The binder in this series, a nanobody, covers a patch of trehalose 6-phosphate phosphatase from Phyllobacterium where a helix leads through a short loop into a strand. The patch offers a mixture of charged, polar and nonpolar side chains.

The target sequence is: MKPEIKDVLPTDLRAWALFLDIDGTLIDLAPTPNGIIVPEVLPEHLSSLYKQLDGAMALVTGRSIESADAMFAPFQFPIAGMHGSEVRDGVGHQATKLIDRLALDEARQELEKLTLRWPQTIIEDKGLAIAVHYRQVPEAERAVQATLSTIHSKLGDGWKLQSGKMVVELLPSGTDKGSAIADFMSTAPYKGRRPLAIGDDLTDEAMFRFVNGSNGRSVRVGTPLFQSDAQYEVNSANDVRSWIAALANSSG

The starting nanobody is: EVQLVESGGGLVQPGGSLTLSCAASGFTWENKTSAWYRQAPGKKRELVAGIQLSDVTEYMDSVKGRFTISRDNAKNSVYLQMNSLRAEDTAVYYCATQINVGWYVYYVWGQGTLVTVSS

Co-folded model of the target and the binder:
């Protein structure tokens, strides 16, 4: 039996530290990553929520910090981008994992051969990582995985492959969304609060596992095609946005 | 706003030749990878020939030695020289060019040009 949304998503934020994925969680997925639409009021609603949380909010996303900032301009939030490979705190301090950019450039060139065979695949060059999206051609999944596995075996243990919703990503090892949340929770203003994580994809499972072990709450958006570690679920990104809007509008 | 305009299709006898052209418009930055695909009636679209930014070319087996892909970067154009045409080459031919939009790299497609090889 599903609990009501109010039983899943809190209405009193003082005890919580909030960690939000973006794509598929705050924003509806689009047929291409380039086709997403940011609801016009969402940035201001997030800003209001951030203030109500006394700063105990962060975005935790596969997107770069630059991409996320463009989506939510003029506001900049604490954020772990690139699944934790780059992080910015609430006072603007940023740490970025050093990477071998030449290795990524070579990997991208090999992936261009894949796109000739599977032209509906989309390459996303995130600077610190590269991702291959196959939502428009699901039958390419095995080819995408095989190509990236071959690239990964050439690059070695400083890199990892990470599967998401119709995407495989090559990114620096040693970070994930769970470790990013753990880092935020080790300092003010997050420390001492219960972590609440909301996400929709395989890459969010790491943050769900962390909050489950930390007396927190994990919330999945949508029905997964895989067994999820999330404690609760909501139907859609619209449910998350409606919850945020209700909190933004009810606070004085 | 990126458009690909194909030309050169038509009716040709077996053993004949055609040159397909594809001109890109609506963008001012470089292409990365370009290719020709074809789709015969009732068949899936298939790669015919590709050319990477490095000028490395690739051809499907059945067209090697008969077809040549080339490009003119100054004109943002890609060509397919088709020689020794056979009936099985009859298809709609599509030009595709890889572009960067923001952080994404994906293909833009032409509308297709029909090549008919018939006696």
């Amino acid at each position: 039996m599903k609990p009501e949304i109010k039983d899943v998503l809190p209405t009193d934020l003082r005890a919580w530290a909030l960690f939000l994925d973006i794509d598929g969680t705050l924003i509806d997925l689009a047929p291409t990553p380039n086709g997403i639409i940011v609801p016009e009021v969402l940035p201001e609603h997030l800003s209001s929520l951030y203030k109500q949380l006394d700063g105990a909010m962060a975005l935790v996303t596969g997107r770069s910090i630059e991409s996320a900032d463009a989506m939510f301009a003029p506001f900049q939030f604490p954020i772990a981008g690139m699944h934790g490979s780059e992080v910015r705190d609430g006072v603007g301090h940023q740490a970025t994992k050093l990477i071998d950019r030449l290795a990524l450039d070579e990997a991208r060139q090999e992936l261009e051969k894949l796109t000739l065979r599977w032209p509906q695949t989309i390459i996303e060059d995130k600077g610190l990582a590269i991702a291959v999206h196959y939502r428009q051609v699901p039958e390419a999944e095995r080819a995408v995985q095989a190509t990236l596995s071959t690239i990964h075996s050439k690059l070695g243990d400083g890199w990892k492959l990470q599967s998401g919703k119709m995407v495989v990503e090559l990114l620096p090892s040693g970070t994930d969304k769970g470790s990013a949340i753990a880092d935020f929770m080790s300092t003010a203003p997050y420390k001492g609060r219960r972590p609440l994580a909301i996400g929709d994809d395989l890459t969010d499972e790491a943050m769900f596992r962390f909050v489950n072990g930390s007396n927190g709450r994990s919330v999945r958006v949508g029905t997964p095609l895989f067994q999820s570690d999330a404690q609760y679920e909501v139907n859609s990104a619209n449910d998350v946005r409606s919850w945020i809007a209700a909190l933004a509008n009810s606070s004085g | 706003e990126v458009q690909l305009v194909e030309s050169g299709g038509g009716l040709v006898q077996p053993g004949g030749s055609l040159t397909l052209s594809c001109a890109a418009s609506g963008f001012t930055w470089e292409n990365k990878t370009s290719a020709w695909y074809r789709q015969a009636p009732g068949k899936k679209r298939e790669l015919v020939a590709g050319i990477q930014l490095s000028d490395v070319t690739e051809y499907m087996d059945s067209v090697k030695g008969r077809f040549t892909i080339s490009r003119d970067n100054a004109k943002n154009s890609v060509y397919l020289q088709m020689n020794s045409l056979r009936a099985e080459d009859t298809a709609v031919y599509y030009c595709a060019t890889q572009i960067n939009v923001g952080w994404y790299v994906y293909y833009v497609w032409g509308q297709g040009t029909l090549v008919t090889v018939s006696s």

Residues are numbered sequentially along each chain, not by an antibody scheme. Every structure and binding outcome here is a computer prediction, with nothing measured. Each variant is built on and compared with the baseline, meaning the best design so far.

What happens to binding in the G50K/Y107W variant? It likely drops steeply. In the starting binder, Gly50 of CDR2 only grazes target Leu116, while Tyr107 of CDR3 hydrogen-bonds to target Thr115 and rests against it and Pro119. The variant has no reliably modelled position on the target. Either larger side chain could crowd the interface, but their effects cannot be separated. The starting design remains the baseline.

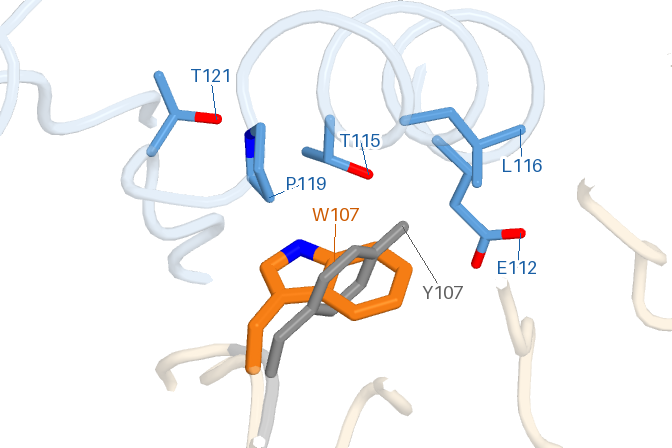
Y107W is laid onto the earlier design's pose near target Thr115, Leu116 and Pro119, with the old side chain gray, the new one orange and target residues blue. The close-ups each come from a single predicted structure, whose polar contacts are dashed; the text follows the consensus of the predictions, so the two can differ.

Does the Y104T variant bind at least as well as the baseline? No, it is predicted to fall far short. Binder Tyr104, in CDR3, lies against target Pro33, Asn34, Ile122 and Glu124, and hydrogen-bonds to Glu124. With threonine, no dependable complex emerges. This short, branched side chain probably cannot span the surface that the ring covers, and Tyr104 stays.

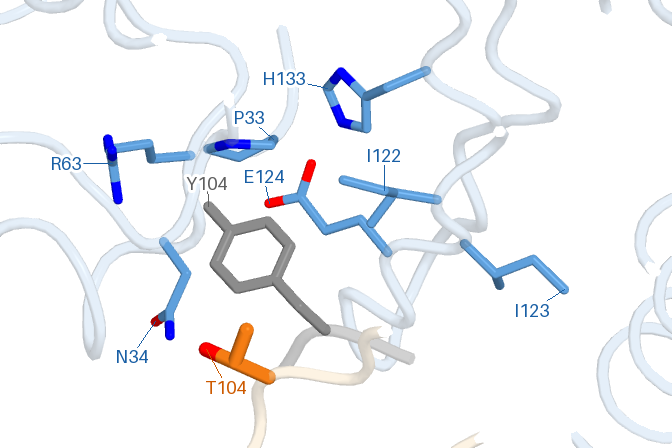
Y104T is overlaid on the earlier pose among target Pro33, Asn34, Ile122 and Glu124.

Does V105Y make this a better or a worse binder? A better one, by prediction. At this CDR3 position, valine and tyrosine both touch target Ile123 and share a backbone-to-backbone hydrogen bond with it. The unchanged contacts do not explain the gain, though a broad ring may cover the target strand more fully. V105Y joins the baseline.

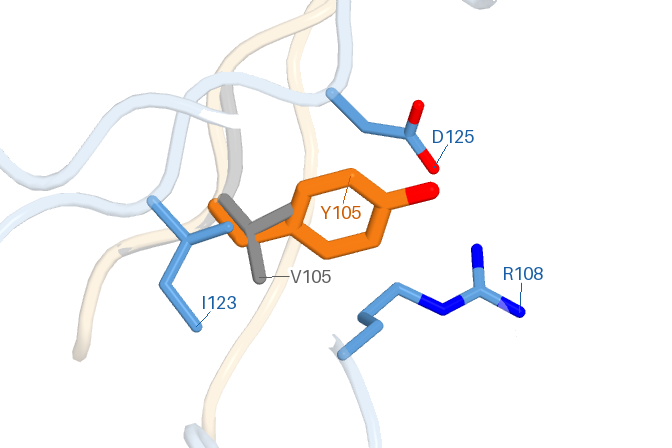
V105Y is shown beside target Arg108, Ile123 and Asp125.

How does binding respond to E58W/Y104L? It likely goes down. Binder Glu58, in CDR2, forms a salt bridge with target Arg117, which tryptophan merely brushes. Binder Leu104 keeps tyrosine's neighbours but loses the hydrogen bond to target Glu124. Elsewhere, binder Gln52 gains hydrogen bonds to target Glu112 and the backbone of Gln109. The lost polar contacts may outweigh these gains, though neither replacement can be blamed alone. Neither is kept.

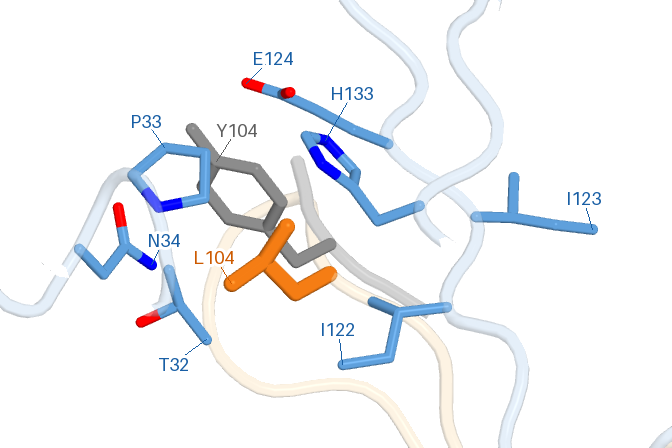
Y104L is shown among target Pro33, Asn34, Ile122 and Glu124.

If the baseline sets the bar, does Y105E/Y106W clear it? No, its expected binding is far weaker. In the baseline, binder Tyr105 sits against target Ile123 and binder Tyr106 against target Ile122. The variant cannot be placed with confidence, so its contacts are unknown. A charge beside nonpolar Ile123, a bulkier ring beside Ile122, or both could disturb the fit of CDR3 along the strand. Both tyrosines stay.

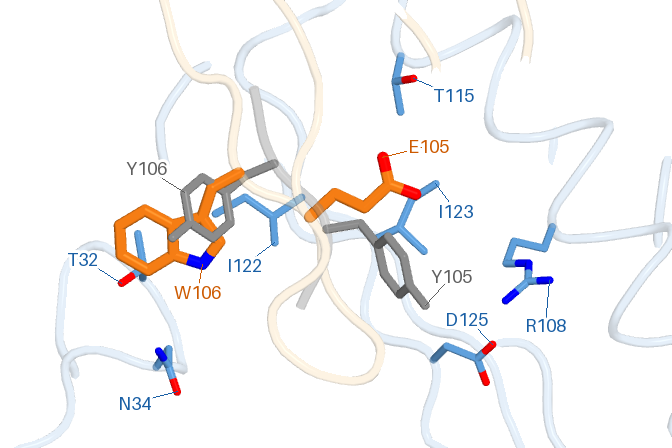
Y105E/Y106W is laid onto the earlier pose near target Arg108, Ile122, Ile123 and Asp125.

Is the binder better or worse with Y104T/Y105H? It is predicted to be much worse. The replacements remove the binder ring that reaches target Pro33, Asn34, Ile122 and Glu124, and put a smaller, more polar ring at the position facing target Ile123. No trustworthy arrangement results. Y104T is very damaging alone and could account for this, leaving histidine's effect unresolved. The baseline is unchanged.

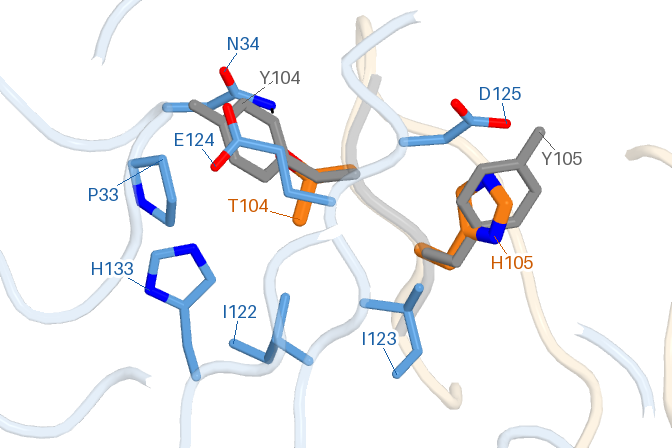
Y104T/Y105H is shown with target Pro33, Asn34, Ile122, Ile123 and Glu124.

What does Y105D do to binding? It likely weakens it greatly. Binder Asp105 retains the backbone hydrogen bond with target Ile123 and adds a salt bridge to target Arg108, but loses tyrosine's packing against Ile123. Nonpolar contact appears to be worth more here than a charge pair, perhaps because a carboxylate is costly to draw out of water and target Asp125 is nearby. Tyr105 is retained.

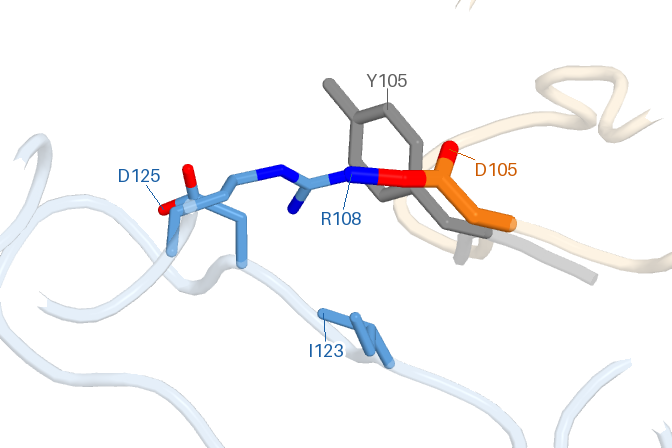
Y105D is shown beside target Arg108, Ile123 and Asp125.

Can the Y104F/Y107V variant match the baseline? No, it is computed to fall well below it. Phenylalanine lacks the hydroxyl that binder Tyr104 offers target Glu124. Valine lacks both the ring and the hydroxyl that binder Tyr107 brings to target Thr115 and Pro119. The variant's placement is uncertain, and the paired change cannot show whether phenylalanine alone is tolerated. Both replacements are dropped.

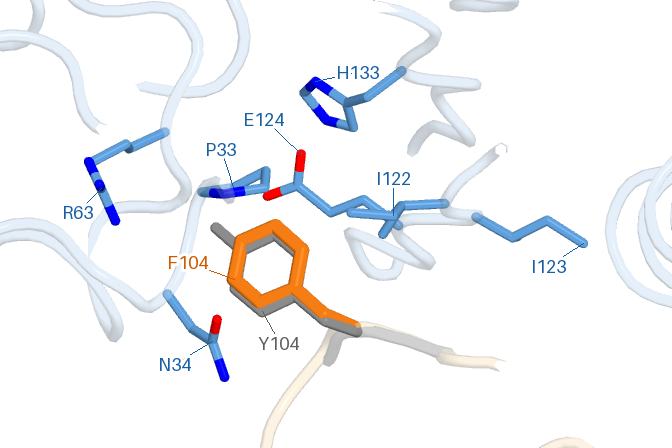
Y104F is shown among target Pro33, Asn34, Ile122 and Glu124.

Does Y107L give a better or a worse binder? A much worse one, according to the prediction. Binder Tyr107 lies against target Thr115 and Pro119 and hydrogen-bonds to the threonine, whereas the leucine variant finds no convincing fit. Nonpolar bulk alone seems insufficient, so the site probably needs tyrosine's flat ring, its hydroxyl or both. The baseline keeps Tyr107.

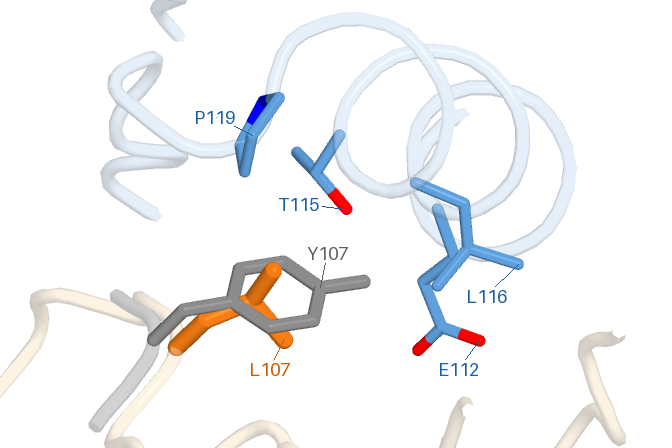
Y107L is shown near target Glu112, Thr115, Leu116 and Pro119.

What happens to binding with L53I/Y104M? It likely stays about the same. Binder Leu53, in CDR2, hydrogen-bonds through its backbone to target Glu112, while isoleucine simply leans against that residue. Binder Met104 loses the hydrogen bond to target Glu124 but still contacts it, along with Pro33, Asn34 and Ile122. A long, flexible side chain may therefore stand in for the ring, although the two replacements could be offsetting each other. The baseline stands.

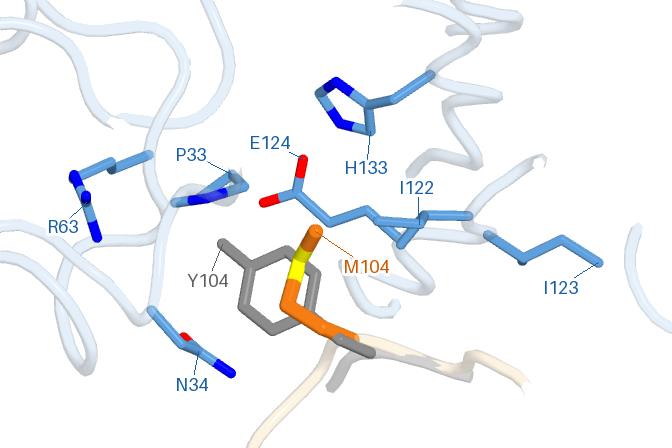
Y104M is shown among target Pro33, Asn34, Ile122 and Glu124.

Does the Q98V variant hold its own against the baseline? No, predicted binding is far poorer. Binder Gln98, in CDR3, hydrogen-bonds to target Thr115, the same residue that binder Tyr107 engages. Valine is shorter and has no polar side-chain group, and the variant yields no reliable complex. Polar contact with Thr115 thus appears important, and Gln98 stays.

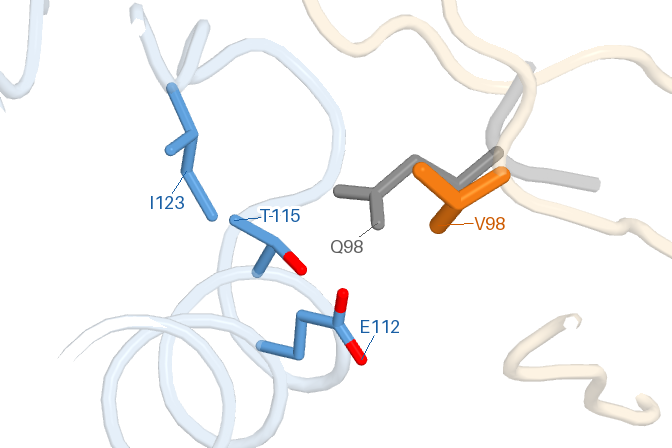
Q98V is shown near target Glu112, Thr115 and Ile123.

Would Y105S leave the binder better or worse? Worse, as modelled. Binder Ser105 keeps the backbone bond with target Ile123 and hydrogen-bonds to target Arg108, but gives up the ring's close contact with Ile123. As with aspartate, a polar link does not seem to repay lost packing. The milder penalty may reflect serine's lack of charge. Tyr105 remains.

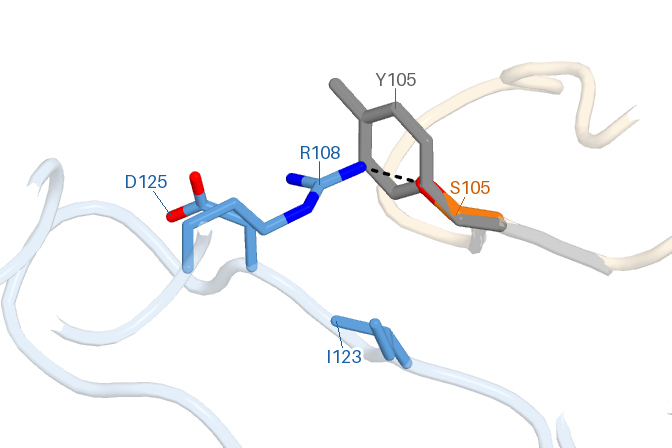
Y105S is shown beside target Arg108, Ile123 and Asp125.

Which way does binding move in the L53S variant? It likely goes up. Binder Ser53 preserves leucine's backbone hydrogen bond to target Glu112 and adds one from its side chain. A small hydroxyl donor plausibly suits this carboxylate better than the hydrocarbon of leucine or isoleucine. L53S joins V105Y in the baseline.

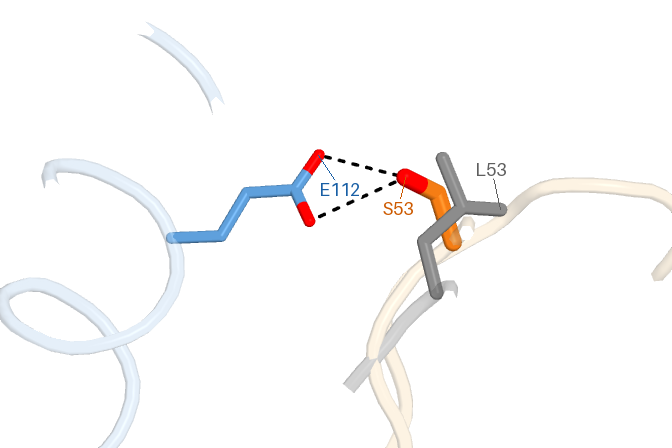
L53S is shown next to target Glu112.

Does W29V/W103G reach the bar set by the baseline? Yes, and it is predicted to surpass it. Binder position 29, in CDR1, makes no lasting target contact as either residue. In CDR3, Gly103 gives up tryptophan's contact with target Ser67 but keeps the backbone hydrogen bond with target Asp125. Binder Tyr105 also gains a hydrogen bond to target Arg108. Glycine may let the loop settle more comfortably, but neither replacement is tested alone, so the credit belongs to the pair. Both are carried forward.

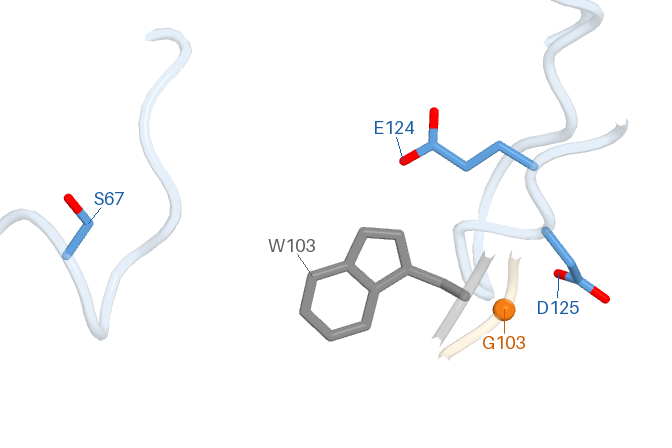
W103G is shown with target Ser67, Glu124 and Asp125.

The best design overall is W29V/L53S/W103G/V105Y. Its interface is confidently modelled, and its predicted binding is far better than that of the starting nanobody.

Its sequence is: EVQLVESGGGLVQPGGSLTLSCAASGFTVENKTSAWYRQAPGKKRELVAGIQSSDVTEYMDSVKGRFTISRDNAKNSVYLQMNSLRAEDTAVYYCATQINVGGYYYYVWGQGTLVTVSS

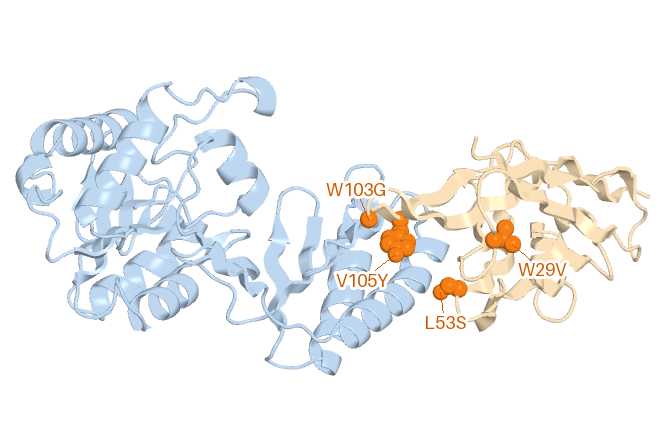
The whole final complex has the target in pale blue, the binder in pale orange and the side chains that differ from the start as orange spheres.

Against this target, the predictions favor a CDR3 whose backbone pairs with the target strand at Ile123 and Asp125. Binder position 103 can do this as glycine. Position 104 appears to need a side chain long enough to cover target Ile122 and Glu124, with tyrosine serving and methionine a possible substitute. Position 105 does best with tyrosine, which in the final design both covers target Ile123 and hydrogen-bonds to Arg108.

Along the helix, the predictions favor hydrogen-bonding side chains: binder Gln98 and Tyr107 for target Thr115, and binder Ser53 for target Glu112. The final model also pairs binder Glu58 with target Arg117, and binder Thr33, Tyr37, Leu47 and Trp109 together cover target Leu116 and Pro119, though no variant isolates their contributions. The clearest choices to avoid in the binder are threonine at 104, small polar or acidic residues at 105, and aliphatic replacements at 98 or 107. A new polar contact is expected to help most when the existing packing and backbone bonds along the strand survive.